The target is a DUF5655 domain-containing protein from the Terrabacteria group, possibly a single domain of a longer chain. The site is a set of helical and loop residues with both hydrophobic and acidic side chains. The binder is a 117-residue nanobody, numbered sequentially along its chain.

Target sequence: MSNTNKMIGHFEDKPATQLFYEQVDDGVSHLPGGKKEVHAQASYAVKRKFLWMWAYEQTADGTLYLTVLLDEKWNHPQLHSITQVSANRWNHHVVIKDLESAQSEWLKELLQKGYLFAKK

Starting nanobody: QVQLQESGGGLVQAGGSLRLSCKASGITLSKFLMTWYRQAPGKERELVALITPDGITSTVDSVKGRFTISRDNVQNTVYLEMNNLKPEDTAVYYCNAYSGKERRRYWGQGTQVTVSS

Computed backbone of the complex, before any changes:
């Protein structure tokens, strides 16, 4: 049985996904104290991890998945979903399929909130 | 030797239209992510539109509904159709070809677009 759609944190074979990733990465990689690791996902941390980005190996080019961890539930209509992962921790799931979303002000706000949480 | 050659820029009145072309030699455009960028005086270069090898297109919000990117694989050329031009669209427009798999990125020399009021 080999139907697992593996998560990947690097996107050289998915040029649109790579470009979307670069838009988000450019917005967070300059933030003070931030650290990036790439395994099955590209993850970002300060004192703790707050952002994960990935694609699925077998999914067509042009989709980037990301999650931002906050210590609050932040409702926004553009979010794909919100999952509580512990008492004061919520994962905010986003699916990016176009430049408008990758460069959106609401995503920048979410990322900033994640960064501030990760600094605590 | 790889070359991306932009053309089709010029001076146009607000509300007018232009079509930019980016002709490639030394690479097959359909294998690359093709993008248009623009740079206004004193500003950083900004992304405008993209077309993937698979033909998926996307544009930034400021030009949505006014600009259309397309590709002609026979002519090995990418186009940017610009309609309802505004003075804010004044910039040098650059074509870019990117392949992450082959770690290759190429830039054109740019073509000036000037929109007068």

At the start, the binder's L33, L47 and L50 lie against a patch formed by the target's P15, L19, F20 and L99. Its K64 and R105 form salt bridges with the target's E100 and E22, respectively. All structures and binding effects here are predicted by models, and none is an experimental finding. Each step makes one swap in the incumbent, the best design so far, and is compared with it.

G100M, in CDR3, gives a large predicted loss. The binder's glycine only grazes target E12, and the methionine variant cannot be placed reliably. This spot may lack room for a side chain, or the loop may need glycine's backbone freedom.

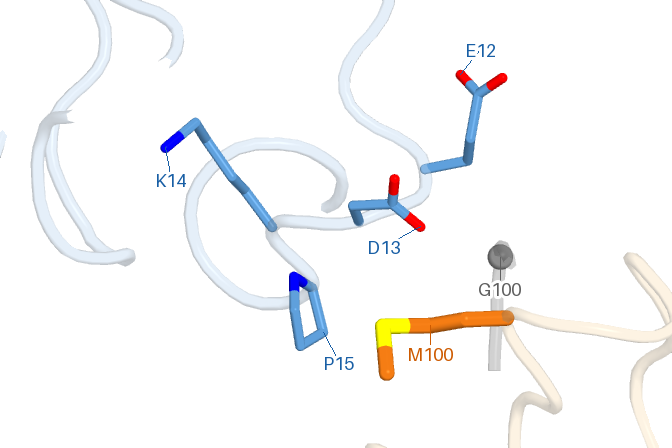
G100M beside target E12, D13, K14 and P15, with the old side chain gray, the new one orange and target residues blue. These views use one predicted model apiece and draw its polar contacts as dashes; the text follows the consensus of the predictions, so the two can differ.

With L33H, in CDR1, predicted affinity falls sharply. The leucine rests on target P15 and L19, while histidine yields no dependable binding geometry. A flat, polar ring is probably a poor match for these nonpolar partners.

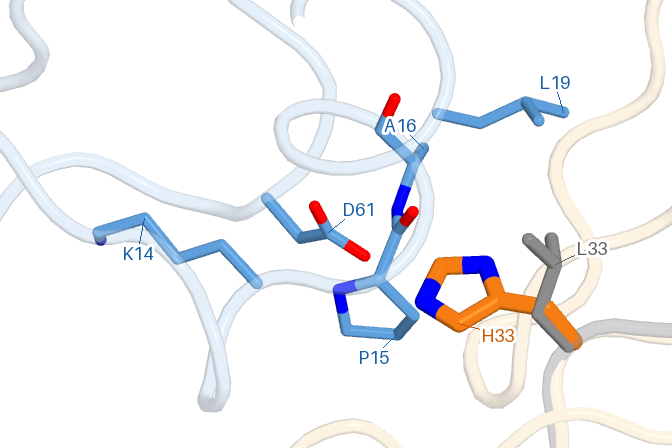
L33H laid onto the incumbent's pose, near target K14, P15, A16, L19 and D61.

R103K, in CDR3, leaves predicted binding essentially unchanged. Neither side chain keeps up a contact with the target, and the positive charge is preserved. The incumbent retains arginine.

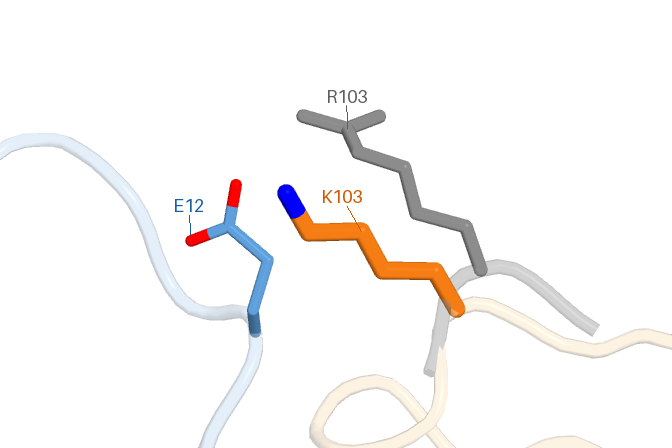
R103K shown with target E12.

T59R, in CDR2, is expected to reduce affinity. The threonine just brushes target L99 and E100. Although an acid is close by, arginine leaves the docking uncertain, so no new salt bridge can be claimed.

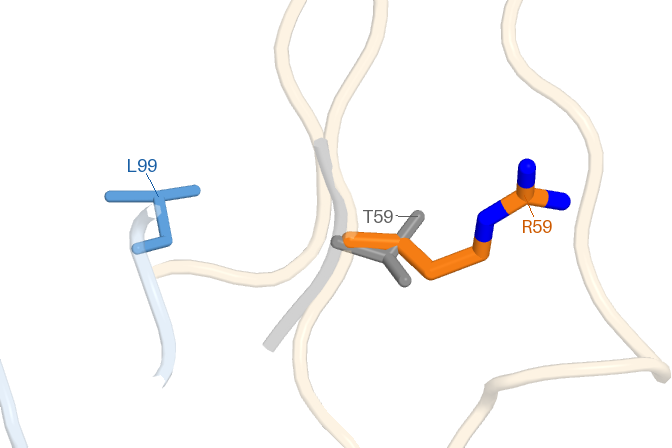
T59R next to target L99.

The L33P variant is expected to be a much weaker binder. No trustworthy complex replaces the one in which leucine meets target P15 and L19. Proline has less reach and constrains the backbone, and either could disturb that fit.

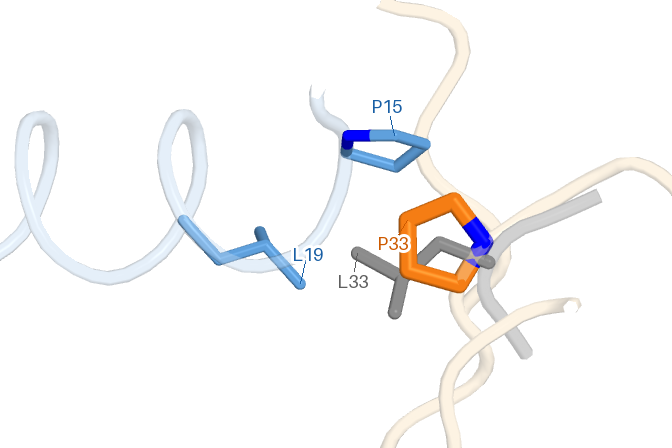
L33P with target P15 and L19.

L33I brings a large predicted loss, again without a settled pose. Isoleucine matches leucine in size and hydrophobicity but branches closer to the backbone. The fit against target P15 and L19 therefore seems to depend on shape as well as on nonpolar character.

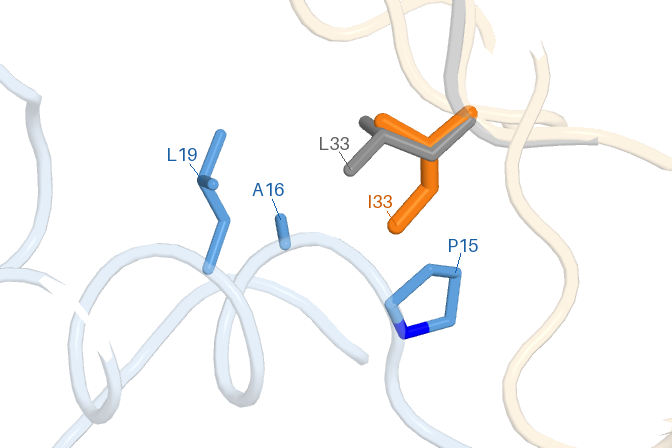
L33I superimposed on the incumbent's pose, with target P15, A16 and L19.

For P53T, in CDR2, predicted binding is reduced. The proline sits against target P15, and the threonine variant's position on the target is unresolved. Threonine may give up the ring's packing and rigidity without offering anything in return.

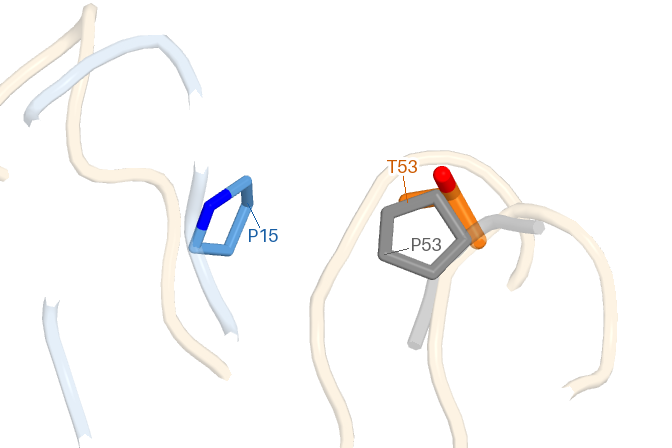
P53T alongside target P15.

T59I is expected to make a weaker binder. The threonine's faint contact with target L99 and E100 gives way to an uncertain pose. Both a charged and a hydrophobic replacement have now fared poorly, which such marginal contacts do not explain.

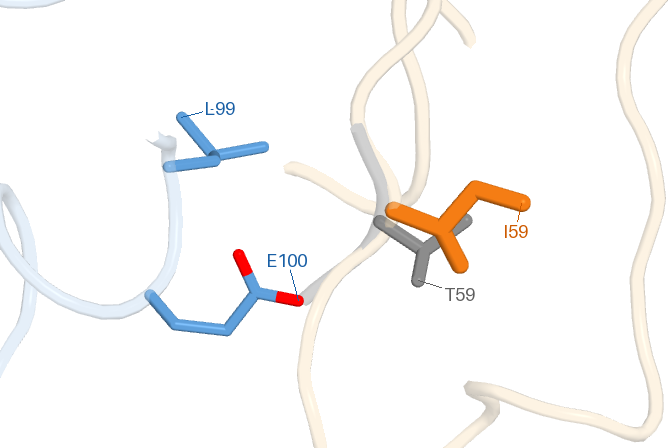
T59I near target L99 and E100.

Y98R, in CDR3, is expected to enhance affinity. The tyrosine lies against target Q18, whereas arginine forms a salt bridge with target E22. Elsewhere, the binder's R103 comes to rest on target E12, and its K101 loses a backbone hydrogen bond to that residue. Pairing a long, basic side chain with the helix's acid plausibly outweighs what is given up. This design becomes the incumbent.

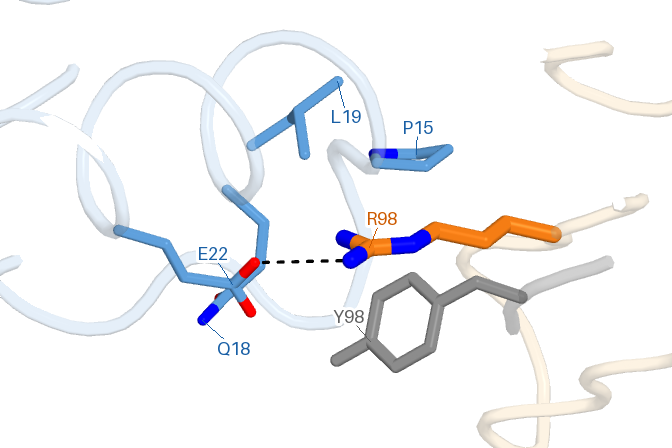
Y98R among target P15, Q18, L19 and E22.

Predicted affinity falls with S99Y, in CDR3. The serine lightly touches target E12 and P15, and tyrosine makes no lasting contact. The bulky ring may unsettle the loop beside the binder's R98, though the contacts do not show how.

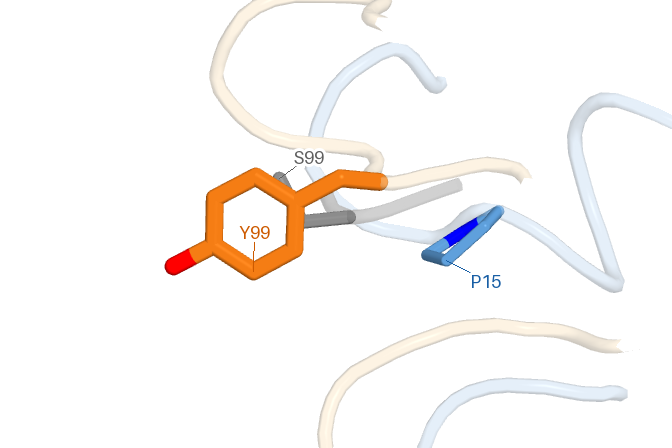
S99Y shown with target P15.

S99T makes no real difference to predicted binding. Threonine still skims target P15 but no longer E12, and the binder's R103 also loses its packing on E12. Those contacts appear to be worth little, and the incumbent keeps serine.

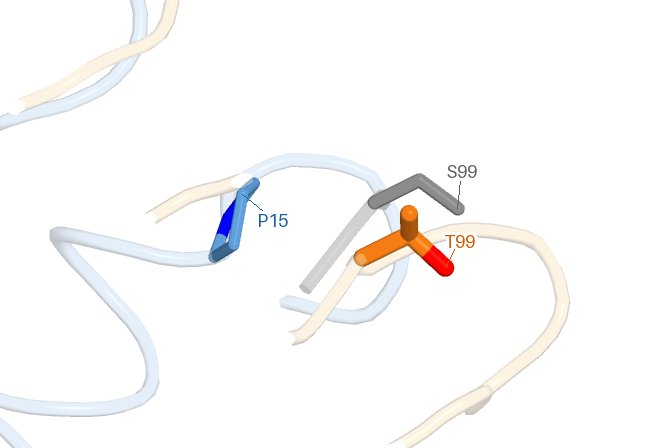
S99T beside target P15.

L50A, in CDR2, causes a steep drop in predicted affinity. Leucine presses against target F20 and L99, while alanine only just reaches target L19 and L99. The binder's L47 picks up packing on L99, evidently too little to compensate. The likely cost is a hydrophobic patch left poorly filled.

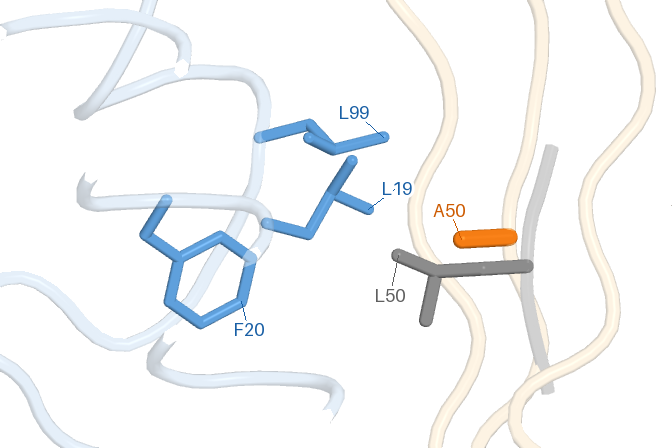
L50A facing target L19, F20 and L99.

With R105L, in CDR3, predicted binding stays about level. The arginine's salt bridge to target E22 disappears, and leucine finds no regular partner. Since the binder's R98 already pairs with E22 in the incumbent, a second bridge may be redundant. The swap is not carried forward.

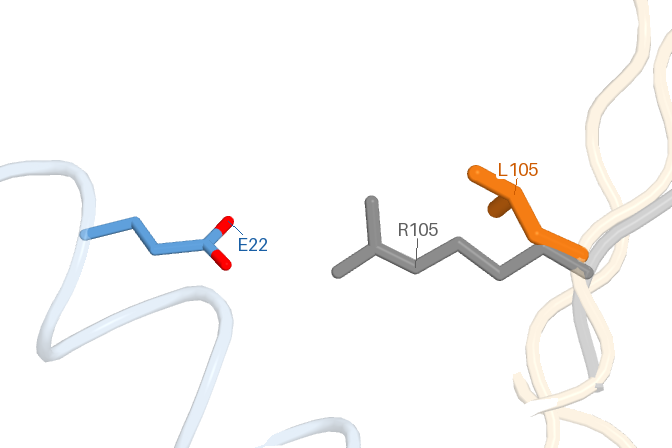
R105L near target E22.

S99N is predicted to be neutral for binding and is not kept. The serine's slight contacts with target E12 and P15 vanish, while the binder's K64 gains packing on target E100. Taken with the threonine and tyrosine results, this suggests that the position accepts modest polar side chains more readily than a large ring.

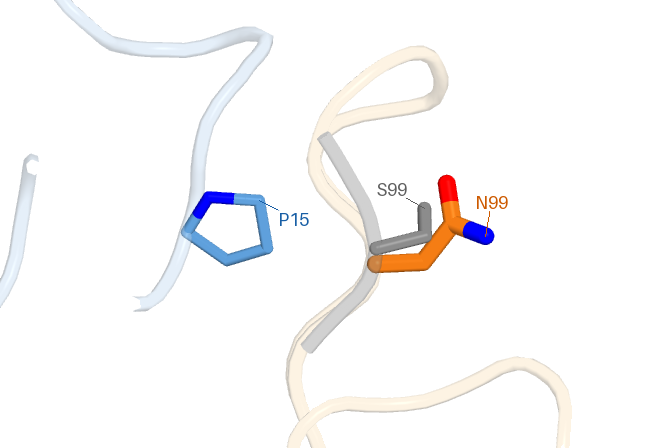
S99N next to target P15.

G100D is expected to reduce affinity greatly. In this incumbent the glycine skirts target E12, D13 and P15, and the aspartate variant has no reliable pose. Repulsion from the two acids could contribute, but uncharged methionine also fared badly. Crowding or lost backbone flexibility would account for both.

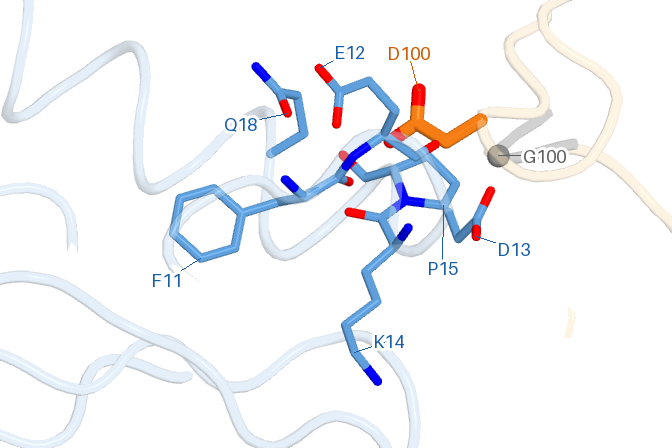
G100D overlaid on the incumbent's pose, with target F11, E12, D13, K14, P15 and Q18.

P53R delivers a large predicted gain. In the incumbent carrying Y98R, the proline no longer holds a steady target contact. Arginine forms salt bridges with the target's D13 and D61, hydrogen-bonds to the backbone of D13 and lies against P15. The binder's K101 also gains packing on D13. Arginine's length and charged tip seem to let it engage two acidic loop residues at once, which the short, neutral threonine could not offer. The new incumbent carries Y98R/P53R.

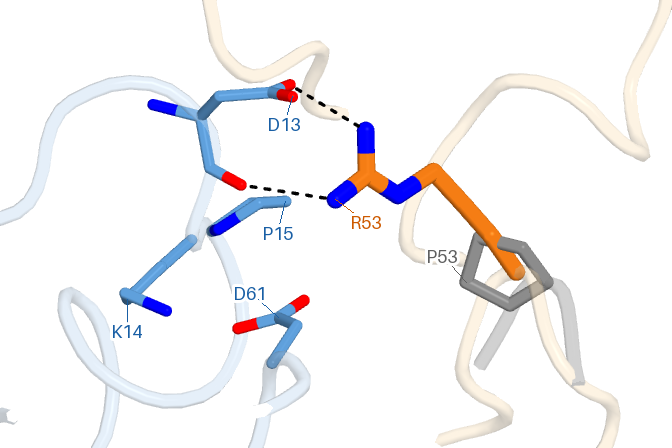
P53R among target D13, K14, P15 and D61.

L33S gives a predicted loss. Leucine now covers target P15, A16 and L19, but serine reaches only P15, and the binder's R98 loses its own packing on P15. The smaller side chain probably leaves part of the patch bare. The drop is milder than for the other swaps here, but those were made in the starting design, so the comparison is indirect.

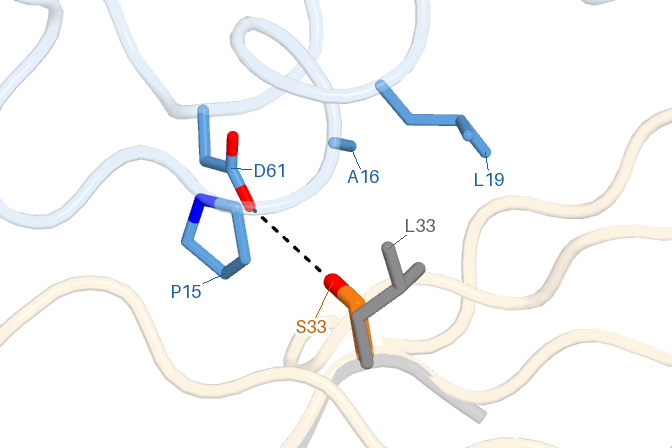
L33S with target P15, A16, L19 and D61.

The best design overall is Y98R/P53R. It has a confidently modelled interface and is expected to be a much stronger binder than the starting nanobody.

Final nanobody: QVQLQESGGGLVQAGGSLRLSCKASGITLSKFLMTWYRQAPGKERELVALITRDGITSTVDSVKGRFTISRDNVQNTVYLEMNNLKPEDTAVYYCNARSGKERRRYWGQGTQVTVSS

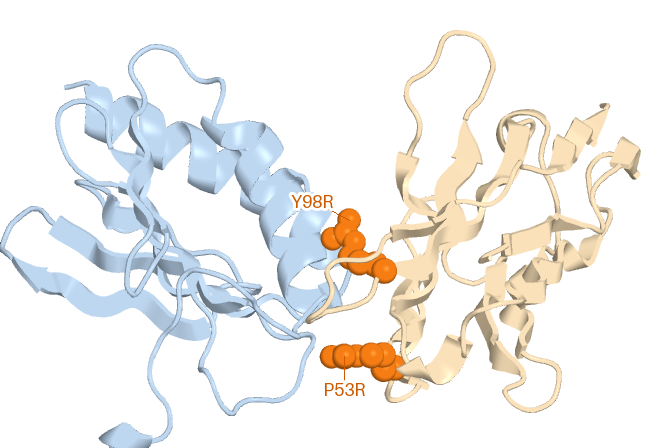
The whole final complex, with the target pale blue, the binder pale orange and the side chains of Y98R/P53R as orange spheres.

For this target, the predictions favor a well-fitted hydrophobic center with positive charges reaching the acids around it. The center needs leucine at binder position 33, over target P15, A16 and L19, and a full-sized nonpolar side chain such as leucine at 50, over target F20 and L99. Around it, the models prefer arginine at binder position 53 for target D13 and D61, and at 98 for target E22. The binder's L47 and V60 add packing, S58 adds hydrogen bonds and K64 pairs with target E100, though none of these four was varied.

The predictions argue against shrinking the binder's L50, reshaping L33 even to isoleucine, adding a side chain at G100, replacing T59 with arginine or isoleucine, or putting a bulky ring at 99. There is some latitude for small polar residues at binder position 99, for lysine at 103 and, with R98 present, for leucine at 105. Added positive charge is favored where it actually reaches an acidic partner on the target.